The target is a CopY family transcriptional regulator from Lewinellaceae.

Target sequence: MEIPDPHQLSRRERQIMDLFFQHGELSAQAVQEQLPDAPGYATVRSLLRILEEKGHLSHSKSGRQFIYRPVAGVEKVKHQRLNHLLRTFFGGSISEAVAAFIQDPDNDLRPEELEELDKIIREARDK

Starting nanobody, numbered sequentially along the chain: DVQLVESGGGLVQPGGSLRLSCAASESISSDDDMAWYRQGPGEQRELVAVIEGNGDTYYADSVKGRFTISRDNAKNMVYLLMSNLRPEDTAVYYCNRDGDSPWGQGTQVTVSS

Every structure and binding outcome described here comes from computational prediction rather than measurement.

## Round 1: CDR1 and CDR2

How does the binder respond to Ile28Leu+Asp56Gly?

Result: Predicted binding is weaker, so the starting design remains the reference, the best design so far. Neither position touches the target consistently, before or after, and the contacts leave the loss unexplained.

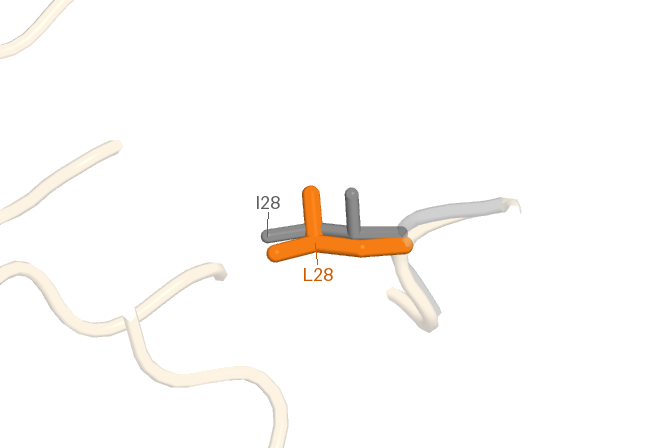
Ile28Leu has no target residue near enough to draw; close-ups show old side chains in gray, new ones in orange and target residues in blue. Only one of the repeated predictions is pictured each time, with dashes for its possible hydrogen bonds; some don't hold up in repeat predictions, and the text doesn't count them.

## Round 2: Neighbours in CDR3

What does Asp98Trp+Gly99Thr do?

Result: Predicted binding is about the same, and the reference stays. The backbone hydrogen bond from position 98 shifts from target Arg45 to Arg49. Thr99 keeps glycine's backbone bond to target Arg49 and adds packing against Arg45, Ser46 and Arg49, without a net benefit for the pair.

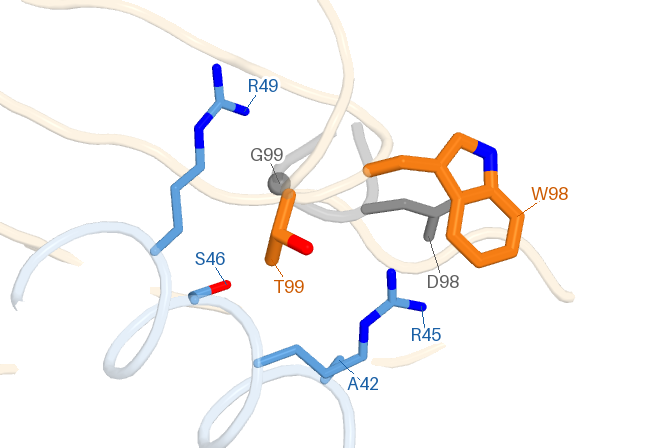
Asp98Trp+Gly99Thr with target Ala42, Arg45, Ser46 and Arg49.

## Round 3: Smaller side chains

What follows from Asp33Ser+Ser101Gly?

Result: A predicted gain makes this the reference. In CDR1, Asp33 rests against target Ala42, which Ser33 only grazes. In CDR3, Gly101 preserves the backbone bond to target Arg49. Binder Glu52 also trades a hydrogen bond to the target's Gly40 backbone for one to the Thr43 backbone. Removing a charge near Glu52 may help it settle, but neither replacement can be credited alone.

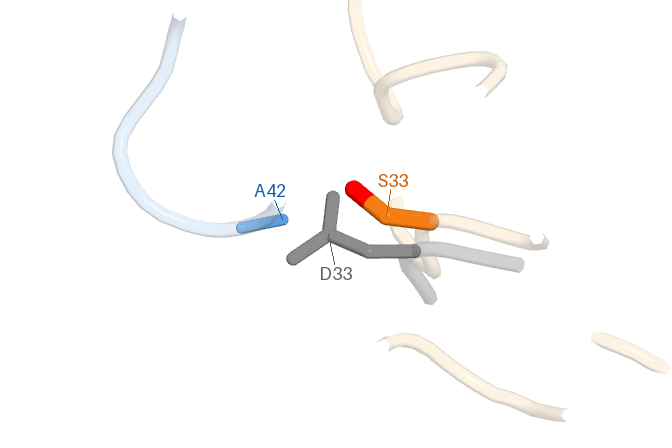
Asp33Ser beside target Ala42.

## Round 4: Position 99

What happens with Gly99Val in CDR3?

Result: Predicted binding is stronger, and Val99 joins the reference. The backbone bond to target Arg49 persists, while the new side chain lies against target Arg45. Added surface contact or a less flexible loop could account for the gain.

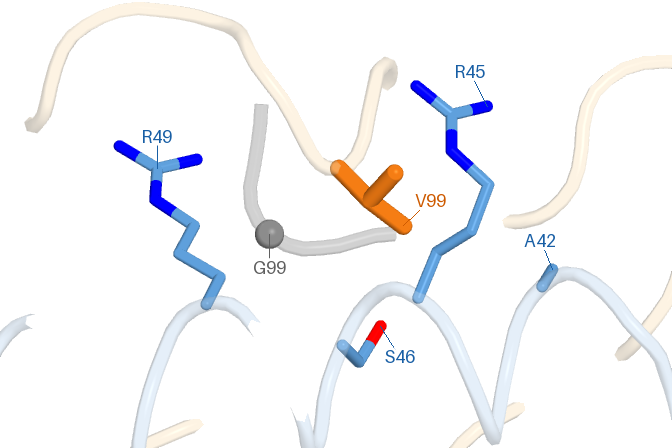
Gly99Val with target Ala42, Arg45, Ser46 and Arg49.

## Round 5: An aromatic in CDR2

How does Glu52Tyr fare?

Result: The predicted loss is large, and the replacement is dropped. Glu52 fits against target Gly40 and Ala42, hydrogen bonding to the Ala42 and Thr43 backbone and the Thr43 side chain. With tyrosine the binder docks differently: Tyr52 meets target Leu9, Glu13 and Lys54, bonding to Glu13. A bulky ring probably cannot stand in for a carboxylate at the start of this target helix, where backbone NH groups are exposed.

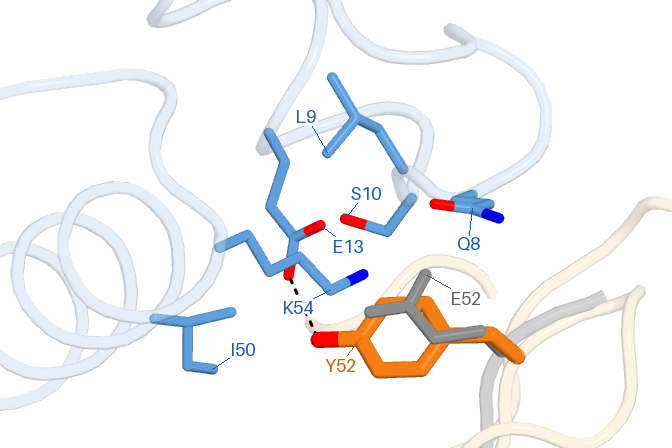
Glu52Tyr, with the old binder laid onto the new pose, near target Gln8, Leu9, Ser10, Glu13, Ile50 and Lys54.

## Round 6: Positions 33 and 52

What is the effect of Ser33Asp+Glu52Met?

Result: Predicted binding is far weaker, and both are discarded. No reliable binding arrangement emerges. Asp33 is compatible with docking in the starting design, so suspicion falls on Met52, which has roughly glutamate's reach but lacks its hydrogen-bonding oxygens.

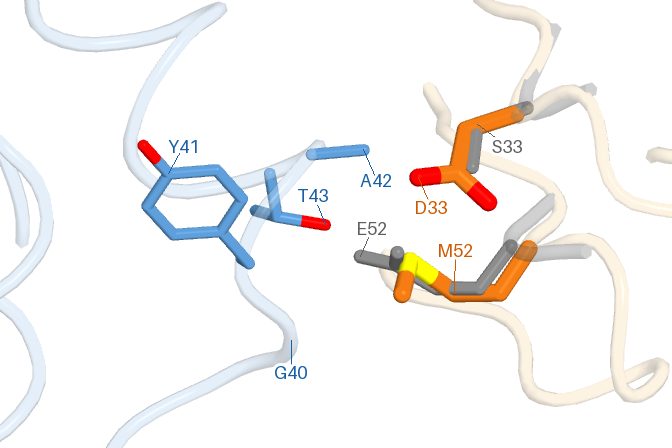
Ser33Asp+Glu52Met, laid onto the earlier design's pose, with target Gly40, Tyr41, Ala42 and Thr43.

## Round 7: A ring and a charge

Where does Ala35Phe+Tyr58Lys lead?

Result: It brings a large predicted loss, leaving the reference unchanged. Ala35 in CDR1 just brushes target Ser46, and Tyr58 in CDR2 lies against target Arg12 and Thr43. The variant cannot be placed with confidence. Phenylalanine may crowd the interface, lysine may repel target Arg12, or both.

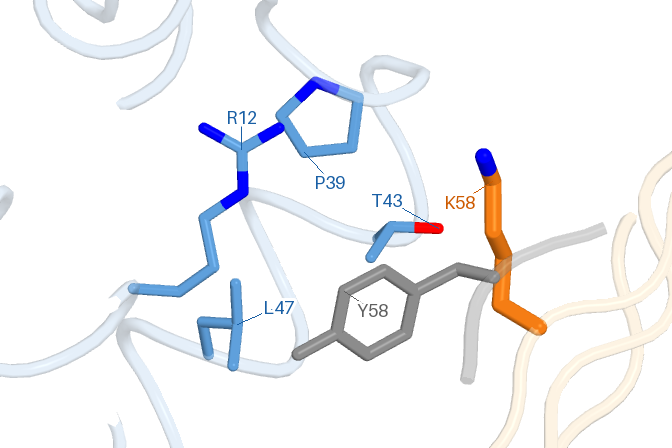
Tyr58Lys with target Arg12, Pro39, Thr43 and Leu47.

## Round 8: An extra carbon

What does Val99Ile change?

Result: Predicted binding holds steady, so valine stays. Isoleucine keeps the packing against target Arg45 and the backbone bond to Arg49, and also reaches Ala42. The extra reach appears to add little.

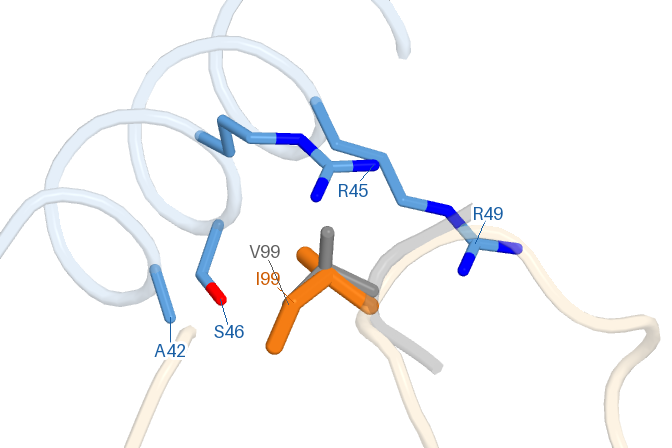
Val99Ile with target Ala42, Arg45, Ser46 and Arg49.

## Round 9: Glycine in CDR1

How does Ser33Gly compare?

Result: There is no clear predicted change, and serine is retained. Both residues only skim target Ala42, suggesting that the serine hydroxyl contributes little.

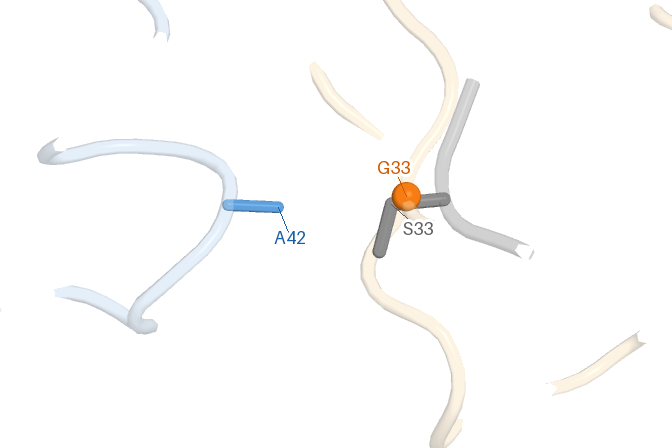
Ser33Gly beside target Ala42.

## Round 10: Positions 52 and 102

What comes of Glu52Asp+Pro102Lys?

Result: Predicted binding is much weaker, and neither is kept. The model finds no dependable placement. Aspartate preserves the charge but may be too short for Glu52's bonds to target Ala42 and Thr43. In CDR3, Pro102 lightly contacts target Arg49, so lysine could also bring repulsion or loosen the loop.

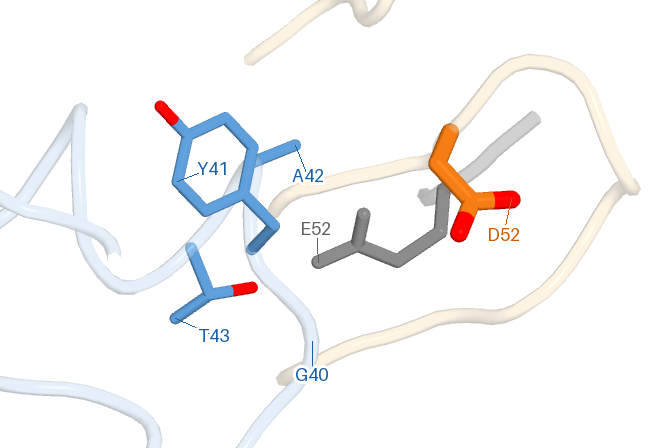
Glu52Asp with target Gly40, Tyr41, Ala42 and Thr43.

## Round 11: An amide at 99

What about Val99Asn?

Result: Predicted binding is essentially unchanged, and Val99 remains. Asparagine retains the contacts with target Arg45 and Arg49, packs against Ser46, and hydrogen bonds to Ser46 and the Ala42 backbone. These bonds may merely repay the cost of shedding water. The position seems to accept polar and nonpolar side chains of moderate size.

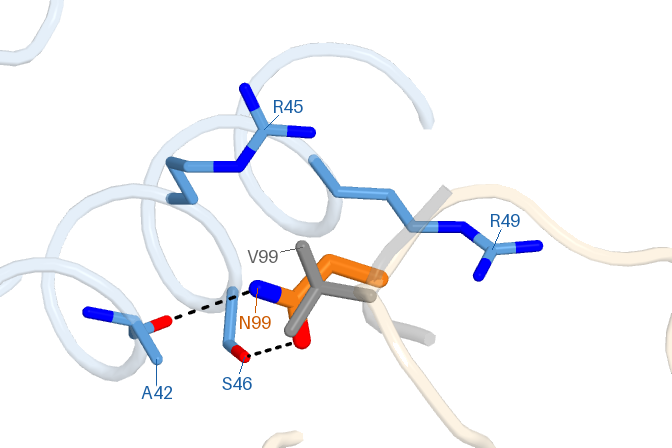
Val99Asn with target Ala42, Arg45, Ser46 and Arg49.

## Round 12: Nonpolar side chains

How does Ser33Val+Asn96Met perform?

Result: The pair gives a predicted loss and is set aside. Val33 presses on target Ala42, and Met96 in CDR3 on target Arg49, where serine and asparagine make only glancing contact. However, binder Glu52 loses its bond to the target's Ala42 backbone, perhaps disturbed by the added bulk at 33.

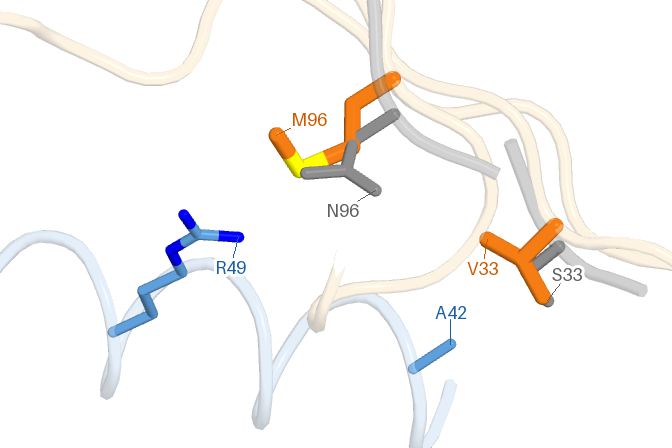
Ser33Val+Asn96Met with target Ala42 and Arg49.

## Round 13: Polar side chains

And Ser33Asp+Asn96His?

Result: Predicted binding is weaker, so the reference stands. Asp33 packs against target Ala42, His96 hydrogen bonds to target Arg49, and binder Val99 gains contact with that arginine. Binder Glu52 swaps its bond to the target's Ala42 backbone for one to Gly40. As in round 12, a larger residue at 33 accompanies altered Glu52 bonding, though position 96 may share responsibility.

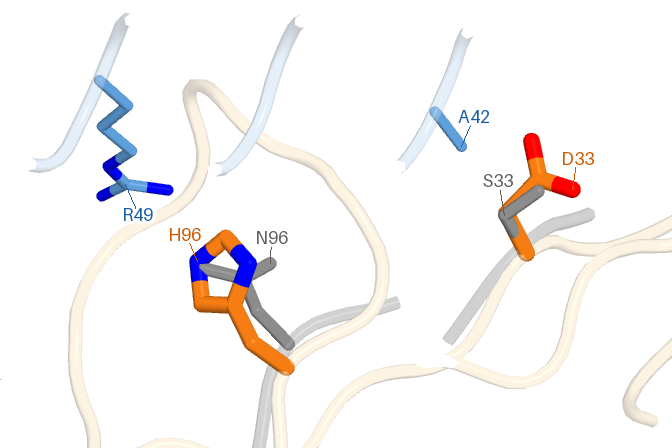
Ser33Asp+Asn96His with target Ala42 and Arg49.

## Round 14: Position 58

What does Tyr58Gln do on its own?

Result: Predicted binding becomes far weaker, and tyrosine stays. Glutamine still touches target Thr43 and picks up Pro39, but loses Arg12. This suggests that the flat aromatic ring matters, as a surface against which the target's arginine can lie.

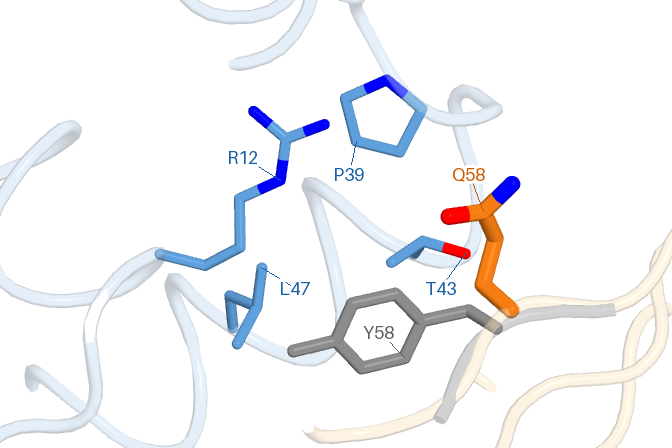
Tyr58Gln with target Arg12, Pro39, Thr43 and Leu47.

## Round 15: Acid to amide

How does Asp98Asn in CDR3 turn out?

Result: With a predicted gain, Asn98 enters the reference. Both side chains have only marginal contact with target Arg45, but neighbouring binder Val99 now reaches target Ala42. The loop may sit better, although similar contact in round 8 brings no gain, so the cause is uncertain.

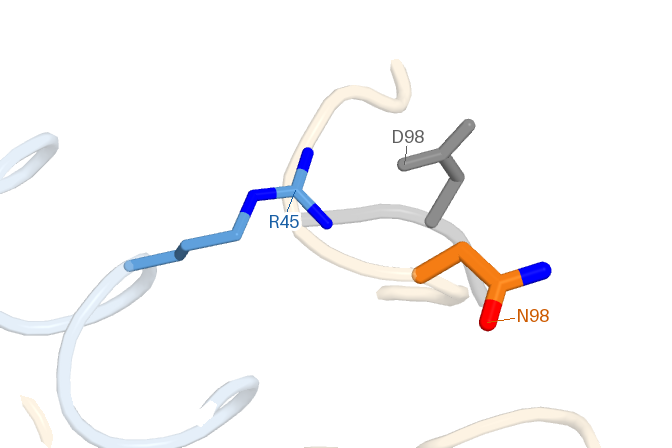
Asp98Asn beside target Arg45.

## Round 16: Positions 58 and 96

What results from Tyr58Phe+Asn96Leu?

Result: Predicted binding is stronger, and both are adopted. Phe58 preserves the ring's contacts with target Arg12 and Thr43, suggesting that the hydroxyl is dispensable. Leu96 packs against target Arg49, which asparagine hardly reaches. Binder Tyr37 and Val99 gain packing against target Ser46, and Asn98 forms a backbone bond to target Arg45. A snugger fit is plausible, but the replacements' separate contributions are unknown.

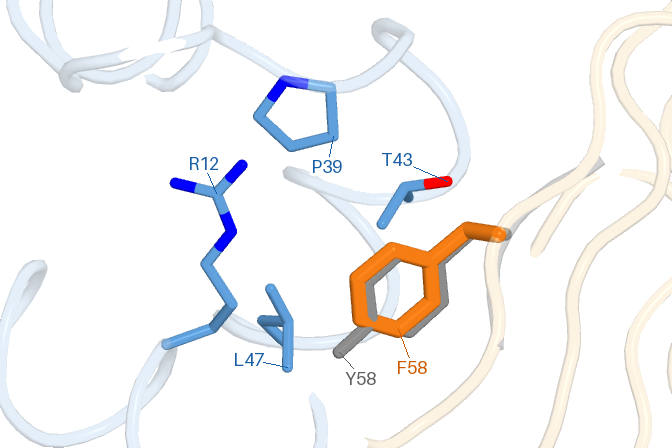
Tyr58Phe with target Arg12, Pro39, Thr43 and Leu47.

## What the predictions favor

The best design carries Asp33Ser+Tyr58Phe+Asn96Leu+Asp98Asn+Gly99Val+Ser101Gly. Its interface is modelled confidently, and its predicted binding is far stronger than the starting design's.

Final sequence: DVQLVESGGGLVQPGGSLRLSCAASESISSDDSMAWYRQGPGEQRELVAVIEGNGDTFYADSVKGRFTISRDNAKNMVYLLMSNLRPEDTAVYYCLRNVDGPWGQGTQVTVSS

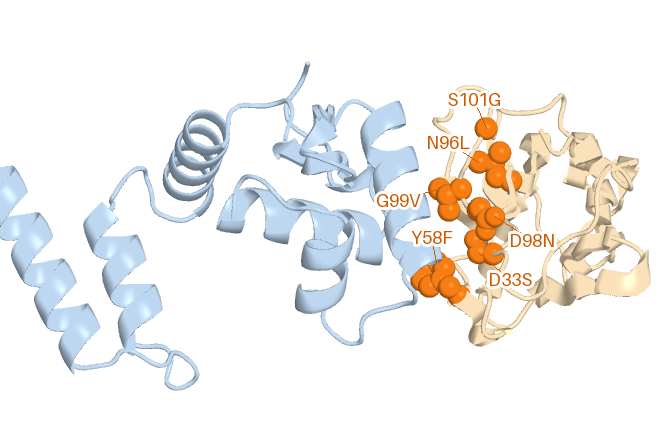
The final complex, with the target pale blue, the binder pale orange and side chains that differ from the start as orange spheres.

In CDR2, the predictions favor glutamate at 52, bonded to target Ala42 and Thr43, and an aromatic at 58 against target Arg12. In CDR1, they favor serine or glycine at 33.

CDR3 holds target Arg45 and Arg49 through backbone bonds from positions 98, 99 and 101, with a salt bridge from Asp100 to Arg45. Neutral asparagine suits 98, and valine, isoleucine or asparagine suits 99. Leu96 and Gly101 are supported only as members of pairs.

The framework also carries the interface, although these positions are never varied. Binder Tyr37 hydrogen bonds to target Ser46, and binder Gln44 to the target's Lys54 backbone. Binder Leu47 packs against target Ser46 and Leu47. Binder Arg45 and Trp103 engage target Ile50 and Glu53, while binder Asp61 pairs with target Arg11.

The predictions argue most strongly against replacing the binder's Glu52 or removing its ring at 58. More tentatively, they discourage bulk at 33 or 35 and lysine near the target's arginines.